The target is the bacterial sigma factor-binding protein Crl.

Target sequence: MMALVSDYTRGRLLRCFTALGPYIREPQCQEGHYFFDCLAVCVNAGVAPEKREFFGWWLTLIPQETGFVSEYHTGVFDKKGLWQEKSLSDKEIRDAVSKTLTDFYPRLQAVLQELDLSLTPSPVSPPPGKQPD

Starting nanobody, numbered sequentially along the chain: QVQLVESGGGLVQPGGSLRLSCVASGFTVRNYYMNWFRQAPGKEREFVAGVLPSSGVTYYADSVKGRFTVSRDDAKNTVYLQMNSLKPEDTGVYYCKRSGPGGGDELWGQGTQVTVSS

Structure prediction before any mutation:
Amino acid sequence: MMALVSDYTRGRLLRCFTALGPYIREPQCQEGHYFFDCLAVCVNAGVAPEKREFFGWWLTLIPQETGFVSEYHTGVFDKKGLWQEKSLSDKEIRDAVSKTLTDFYPRLQAVLQELDLSLTPSPVSPPPGKQPD
Amino acid sequence: QVQLVESGGGLVQPGGSLRLSCVASGFTVRNYYMNWFRQAPGKEREFVAGVLPSSGVTYYADSVKGRFTVSRDDAKNTVYLQMNSLKPEDTGVYYCKRSGPGGGDELWGQGTQVTVSS
Repeated sequence: MMALVSDYTRGRLLRCFTALGPYIREPQCQEGHYFFDCLAVCVNAGVAPEKREFFGWWLTLIPQETGFVSEYHTGVFDKKGLWQEKSLSDKEIRDAVSKTLTDFYPRLQAVLQELDLSLTPSPVSPPPGKQPD
Repeated sequence: QVQLVESGGGLVQPGGSLRLSCVASGFTVRNYYMNWFRQAPGKEREFVAGVLPSSGVTYYADSVKGRFTVSRDDAKNTVYLQMNSLKPEDTGVYYCKRSGPGGGDELWGQGTQVTVSS
């Protein structure tokens, strides 16, 4: 029998997610979903620090009745501090970007399982290793 | 001229319904997180409901879940908030907000007043 997401306060869920690593962005979790991101690979370290951009990922958890749906996205965190969604064609960049997520996602799943809540990857934007390829 | 204009607020009795509209100009709502917030007198703005870019998955504050429905009409570039079973604690100014992933590129509307009173 699954628990309900509403059985837990937002503060309790935030504490659980914060314990998983440095990826949660609490100020962005005030909008009814949970937001995680990672600036994984510098695009060009030769430019000034304030102009640097990063290949990376973000992951959104959207609450459902008995768990969460996750949506995974990759792209560039640009010099204005904004995420731009992009497919990453270079295999080495893709592997470097996904490395932290492939450690994080099973731990997220385990924490939710301990709370008797499901975690379902979105078929539109599944995390790496959950795609049918 | 990038803007959001809310409408549809008013005075309604407890148990009643209202539908708010948020019309966007100068950008495409489908490309952004589109959220509704509200602010009661003397309180901070609080999140009410939202819709994700592209996929259109919706999410809600616990206090409105089951009573409110957010939706997006890409053809009219408009976001709606259907509010049912209204309670006095739903009273406040309702704001439409645009944001990108991680909260950047934000834009707020001017708000529309909702008053639930017998």

All structures and binding effects described here came from computational prediction, not from experiments at the bench.

## Candidate 1: G102T+G103P

In the binder's CDR3, G102 made a backbone hydrogen bond to the target's Q28, which G103 only brushed. Swapping both was expected to reduce affinity sharply. No reliable bound arrangement emerged, and the starting design remained the parent. Threonine and proline allow fewer backbone shapes than glycine, so either may have distorted the loop.

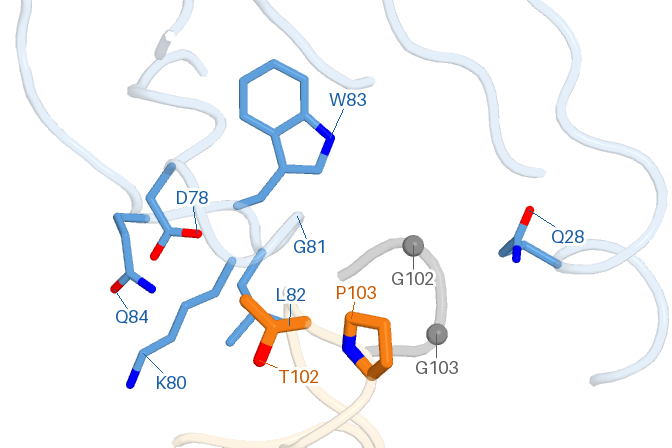
G102T+G103P overlaid on the parent's pose near target Q28, L82 and W83, with old side chains gray, new ones orange and target residues blue. These views use one predicted model apiece and draw its polar contacts as dashes; the text counts only contacts that most of the models share.

## Candidate 2: S55N

The binder's S55, in CDR2, hydrogen-bonded to E71 on a target strand. The asparagine version was expected to be a much weaker binder, and its placement was uncertain. Asparagine can also donate hydrogen bonds, but its longer reach may not have suited this spot.

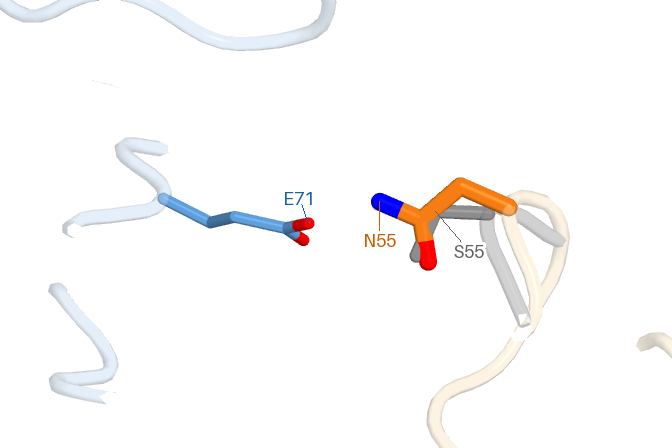
S55N overlaid on the parent's pose beside target E71.

## Candidate 3: Y59E+P101L

Y59 in CDR2 lay against the target's G32 and H33, while P101 in CDR3 nestled against target F35, W58 and W83. Together the swaps were expected to weaken binding greatly, leaving no trustworthy pose. Glutamate may have been repelled by the target's nearby E31, or leucine may have fitted the aromatic cluster poorly.

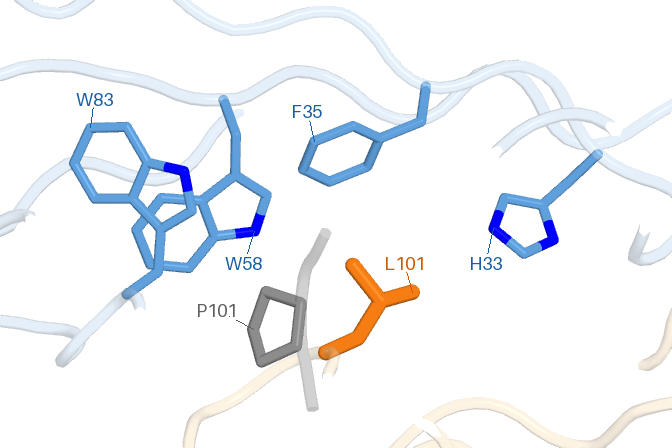
P101L superimposed on the parent's pose among target F35, W58 and W83.

## Candidate 4: Y59I+P101L

Here P101 again became leucine, while isoleucine replaced the tyrosine covering target G32 and H33. A much weaker binder was expected, with no dependable docking. Leaving out the added charge did not rescue the pair, though either lost ring could have been responsible.

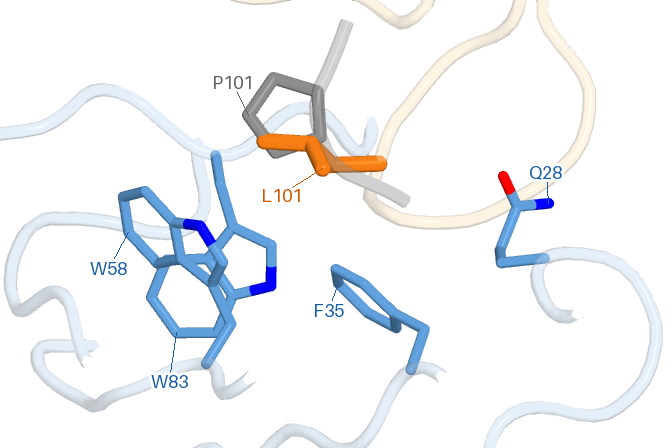
P101L with target Q28, F35, W58 and W83.

## Candidate 5: G103K+D105F

These CDR3 residues made only glancing contact, G103 with target Q28 and D105 with target L82. The pair was expected to reduce affinity severely, and the complex could not be modelled with confidence. Such light contacts explain little, but the added bulk may have reshaped the loop.

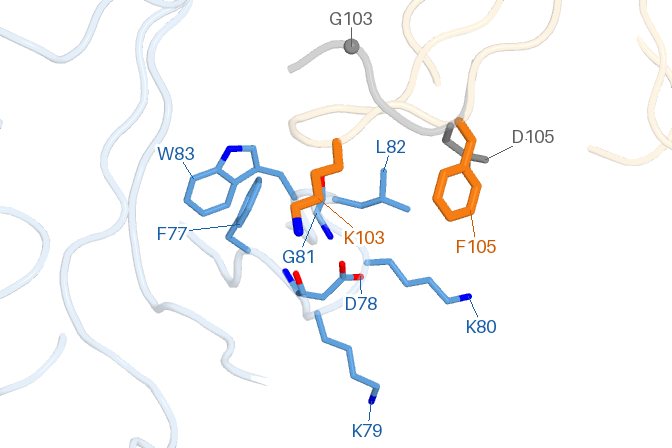
G103K+D105F overlaid on the parent's pose beside target residues F77 through W83.

## Candidate 6: Y33N+G102A

The binder's Y33, in CDR1, rested on target H33 and hydrogen-bonded to target T60, while G102 bonded to target Q28 through its backbone. This candidate was expected to be a far weaker binder and had no clear binding position. Asparagine probably could not match tyrosine's reach and flat surface, although the alanine may also have contributed.

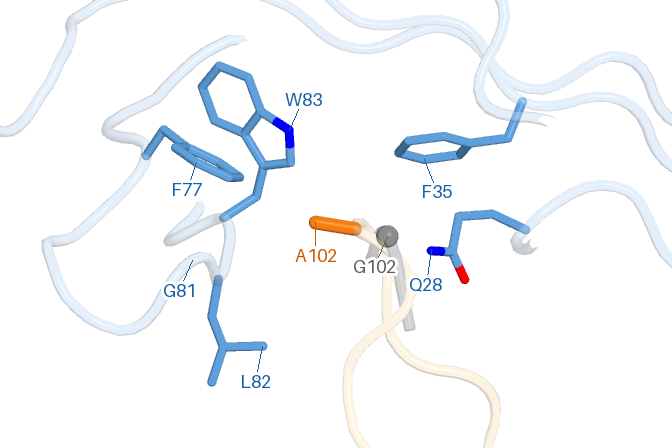
G102A near target Q28, F35, L82 and W83.

## Candidate 7: N35F+G104R

N35 in CDR1 hydrogen-bonded to the target's E31, and G104 in CDR3 grazed target L82. Affinity was expected to fall steeply, and no convincing complex formed. Phenylalanine cannot donate that hydrogen bond, and arginine may have crowded the loop, but their effects could not be separated.

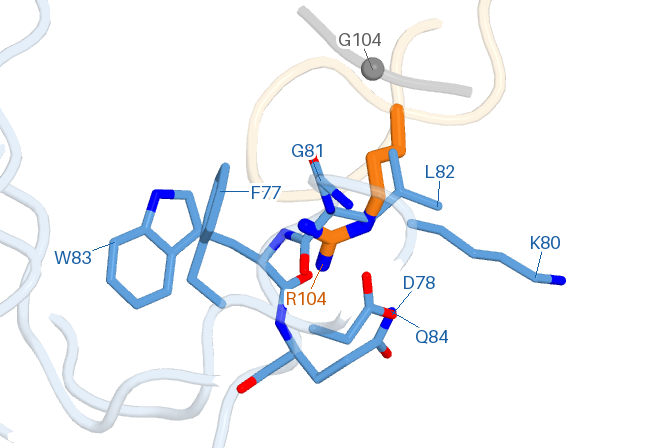
G104R placed on the parent's pose near target F77, G81 and L82.

## Candidate 8: L52R

L52 in CDR2 sat against the target's I62 and E71. Arginine there was expected to make a much weaker binder, with its position on Crl unresolved. Although it could in principle pair with E71, its long, charged side chain may have lacked room beside the hydrophobic I62.

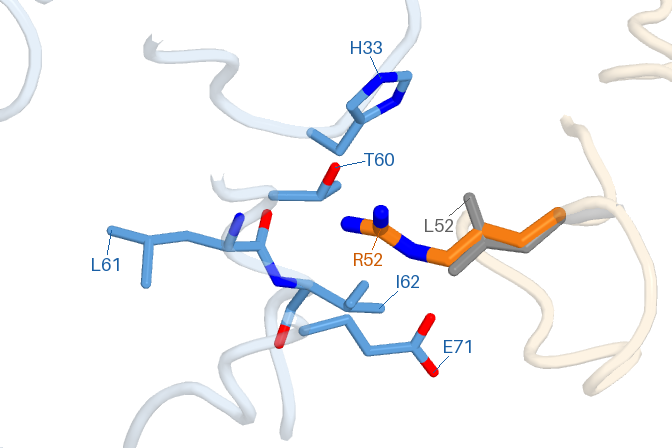
L52R overlaid on the parent's pose near target T60, I62 and E71.

## Candidate 9: G102V

This swap changed only the CDR3 glycine whose backbone bonded to target Q28. It was expected to reduce affinity drastically and gave no reliable pose. Along with the earlier threonine and alanine pairs, it suggested that the loop needed glycine's small size or backbone freedom here.

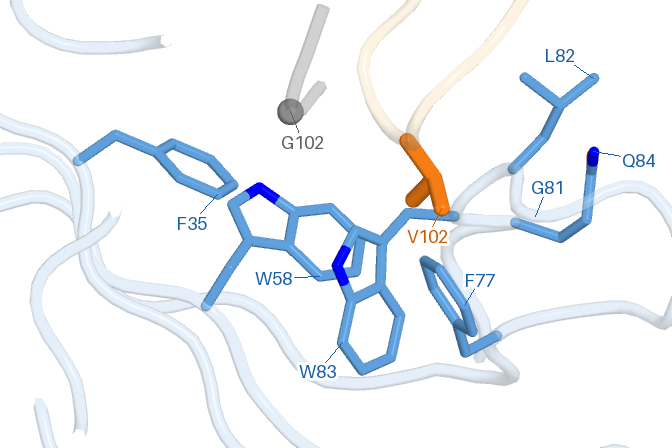
G102V superimposed on the parent's pose near target W58, L82 and W83.

## Candidate 10: P101Q

The binder's P101 lay among the rings of target F35, W58 and W83. With glutamine in its place, a far weaker binder was expected, and the docking was uncertain. Proline offers a compact nonpolar ring and restrains the backbone. Neither glutamine nor the earlier leucine reproduces that combination, which may explain the losses.

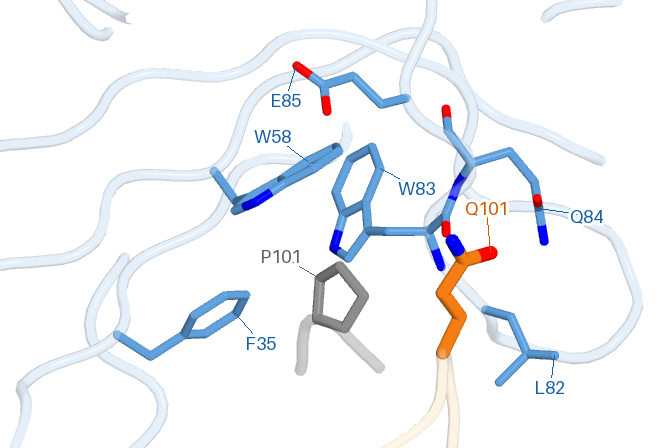
P101Q overlaid on the parent's pose beside target F35, W58 and W83.

## Candidate 11: G104F

G104 in CDR3 made only faint contact with target L82. The swap was expected to cut affinity heavily, and no credible bound structure resulted. Phenylalanine often packs well against leucine, but, like the earlier arginine, it may have been too large or restrictive for this loop.

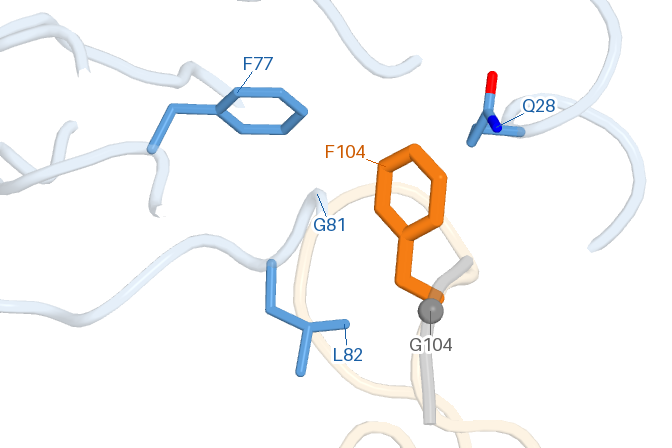
G104F with target Q28, F77, G81 and L82.

## Candidate 12: Y59F+S99T

The binder's Y59 covered target G32 and H33, and S99 in CDR3 lightly touched target E31. These conservative swaps were expected to give a much weaker binder, without a dependable pose. The contacts did not explain why, since the tyrosine showed no hydrogen bond to the target. Either its lost hydroxyl or threonine's extra methyl could have mattered.

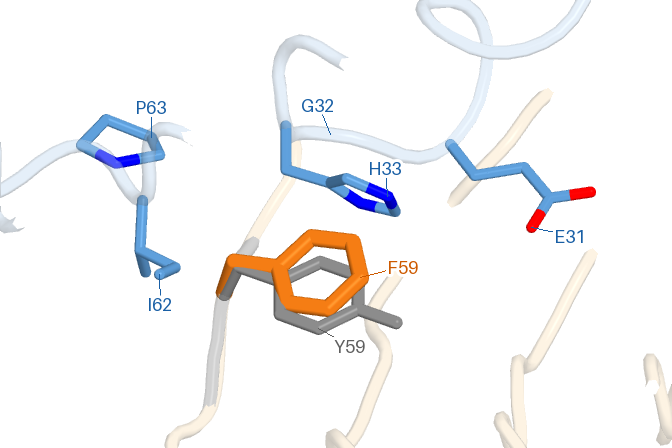
Y59F placed on the parent's pose near target G32, H33 and I62.

## Candidate 13: V57I+D105E

V57 in CDR2 leaned on target I62, and D105 in CDR3 just reached target L82. The pair was expected to enhance affinity, and this candidate became the parent.

The binder's I57 kept the I62 contact and also met target E71, while E105 now packed against L82. Each swap added one carbon without changing chemical character, probably closing small gaps. Neither was tried alone, so the gain could have come from either or both.

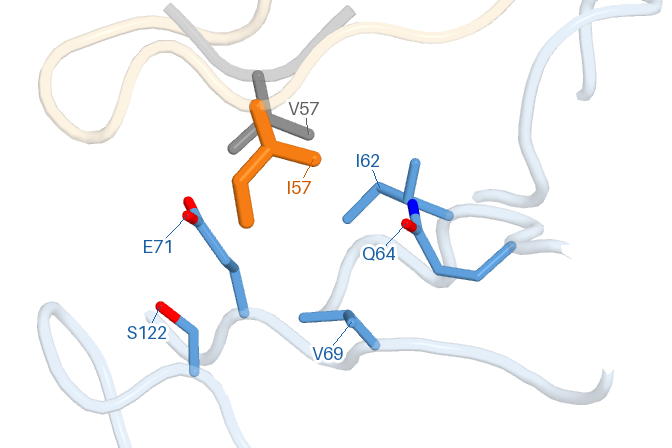
V57I with target I62, V69 and E71.

## Candidate 14: Y59D

In the new parent, the binder's Y59 touched target I62 as well as G32 and H33. Aspartate was expected to reduce affinity greatly, and the binder could not be placed reliably. A short, charged side chain probably could not cover the surface that tyrosine had.

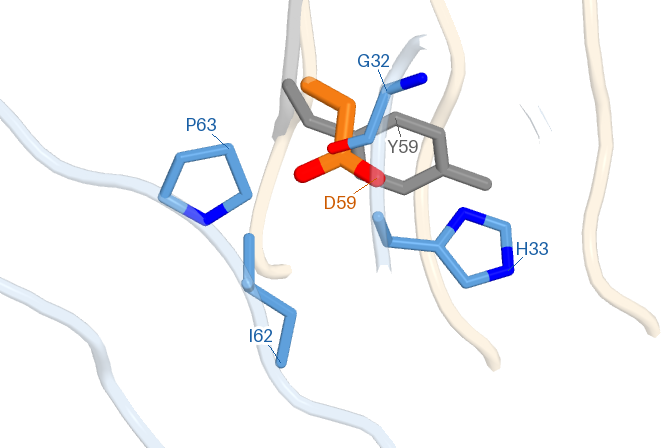
Y59D overlaid on the parent's pose near target G32, H33, I62 and P63.

## Candidate 15: S55R

The binder's S55 still hydrogen-bonded to target E71 and now also contacted target V124. The arginine variant was expected to be a far weaker binder, with no well-defined complex. As with asparagine, a larger hydrogen-bond donor seemed unable to stand in for serine, even one with a charge opposite to E71.

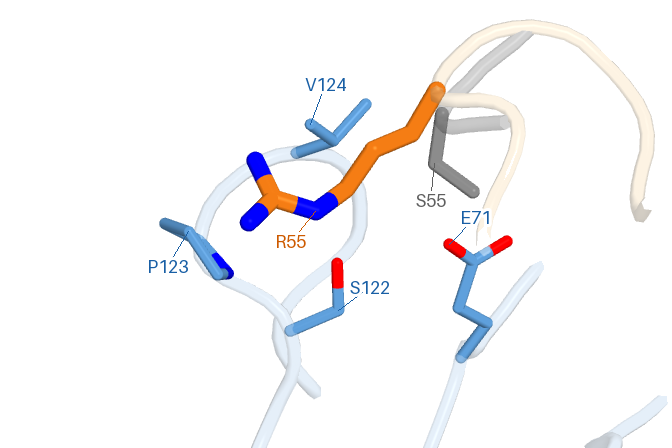
S55R superimposed on the parent's pose between target E71 and residues S122 through V124.

## Candidate 16: Y59M

Methionine replaced the CDR2 tyrosine lying across target G32, H33 and I62. A large drop in affinity was expected, and the pose was unreliable. Hydrophobicity alone seemed insufficient. Every replacement here had fared badly, suggesting a need for tyrosine's particular shape, although only aspartate and methionine were tried alone.

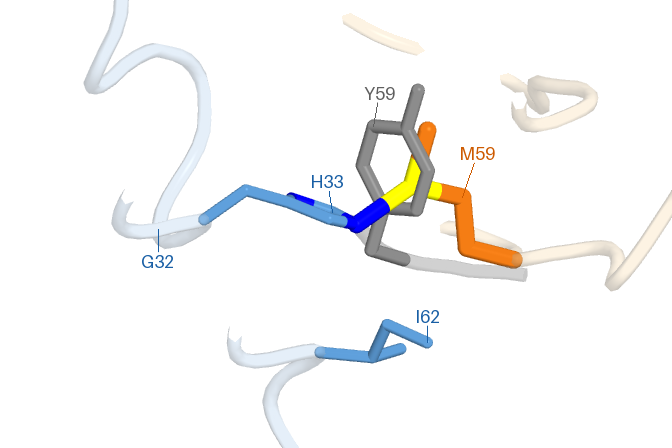
Y59M beside target G32, H33 and I62.

## Candidate 17: S55G+K97R

The binder's S55 bonded to target E71 and touched V124, while K97 in CDR3 only skimmed target Q30 in this parent. The combination was expected to bind much more weakly, and no clear docking emerged. Glycine removed the hydroxyl that served E71, a plausible cause, but the bulkier arginine could also have interfered.

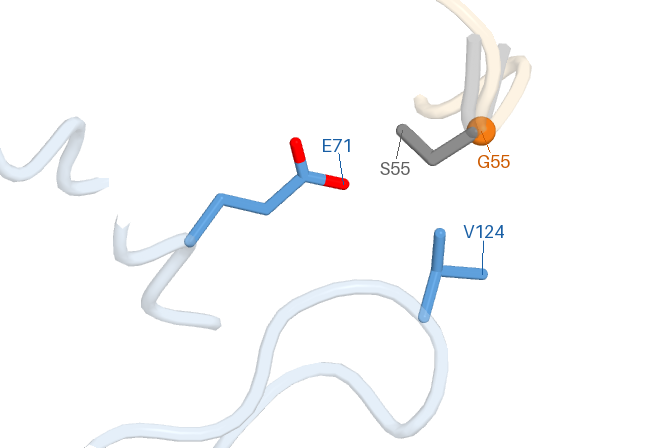
S55G overlaid on the parent's pose near target E71 and V124.

## Candidate 18: L52A

The binder's L52 was still packed against target I62 and E71. The alanine variant was expected to be a stronger binder than the parent, and the swap was kept.

A52 hardly reached either residue, but the interface shifted around it. The binder's I57 gained contact with target V69, its T58 made a backbone hydrogen bond to target Q64, and its Y59 reached target P63. Meanwhile, Y59 left target H33 and P101 left target F35. Removing bulk probably let CDR2 settle against the target's strands, which would also fit the poor result with arginine.

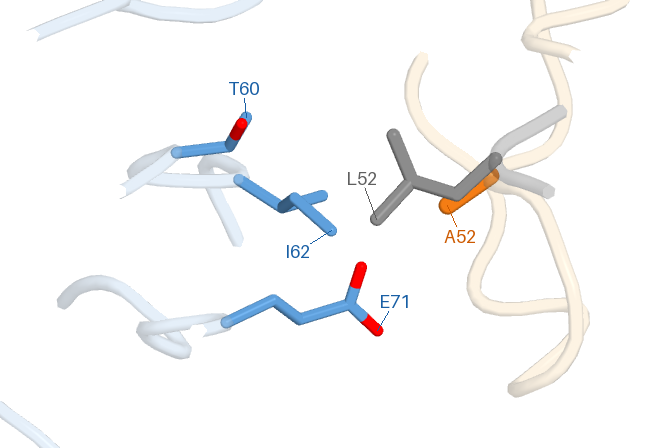
L52A with target T60, I62 and E71.

## The resulting design

The best design overall was candidate 18, carrying L52A+V57I+D105E. It was expected to be a much stronger binder than the starting nanobody, and its interface was predicted with confidence.

Final sequence: QVQLVESGGGLVQPGGSLRLSCVASGFTVRNYYMNWFRQAPGKEREFVAGVAPSSGITYYADSVKGRFTVSRDDAKNTVYLQMNSLKPEDTGVYYCKRSGPGGGEELWGQGTQVTVSS

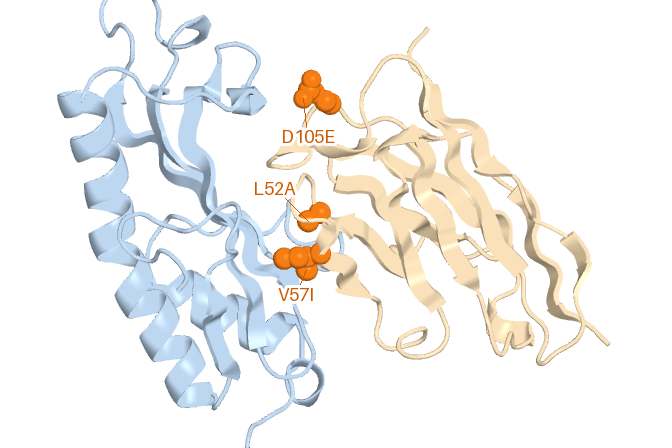
The whole final complex, with the target pale blue, the binder pale orange and the side chains that differ from the start as orange spheres.

## What Crl wants from a binder

The predictions favored surrounding the target's E31 with complementary groups. In the final model, the binder's K97 formed a salt bridge to it, N35 and S99 supplied hydrogen bonds, and framework residues F37 and F47 packed against it. None of these was swapped alone, so their importance was inferred mainly from the structure.

Along the target's strands, the predictions favored a close fit with little added bulk. That meant alanine at binder position 52, isoleucine at 57 against target I62 and V69, and serine at 55 bonding to target E71. The binder's Y33 met target H33 and T60, and its Y59 covered target G32, I62 and P63.

In CDR3, the favored arrangement was proline at 101 against target W58 and W83, glycines at 102 through 104, and glutamate at 105 against target L82. The backbone bond to target Q28 finally came from G103.

The predictions argued against larger residues at binder positions 52 and 55, against replacing Y59 or P101, and against filling the glycine stretch with side chains, even where a new charge or aromatic ring looked complementary to the target.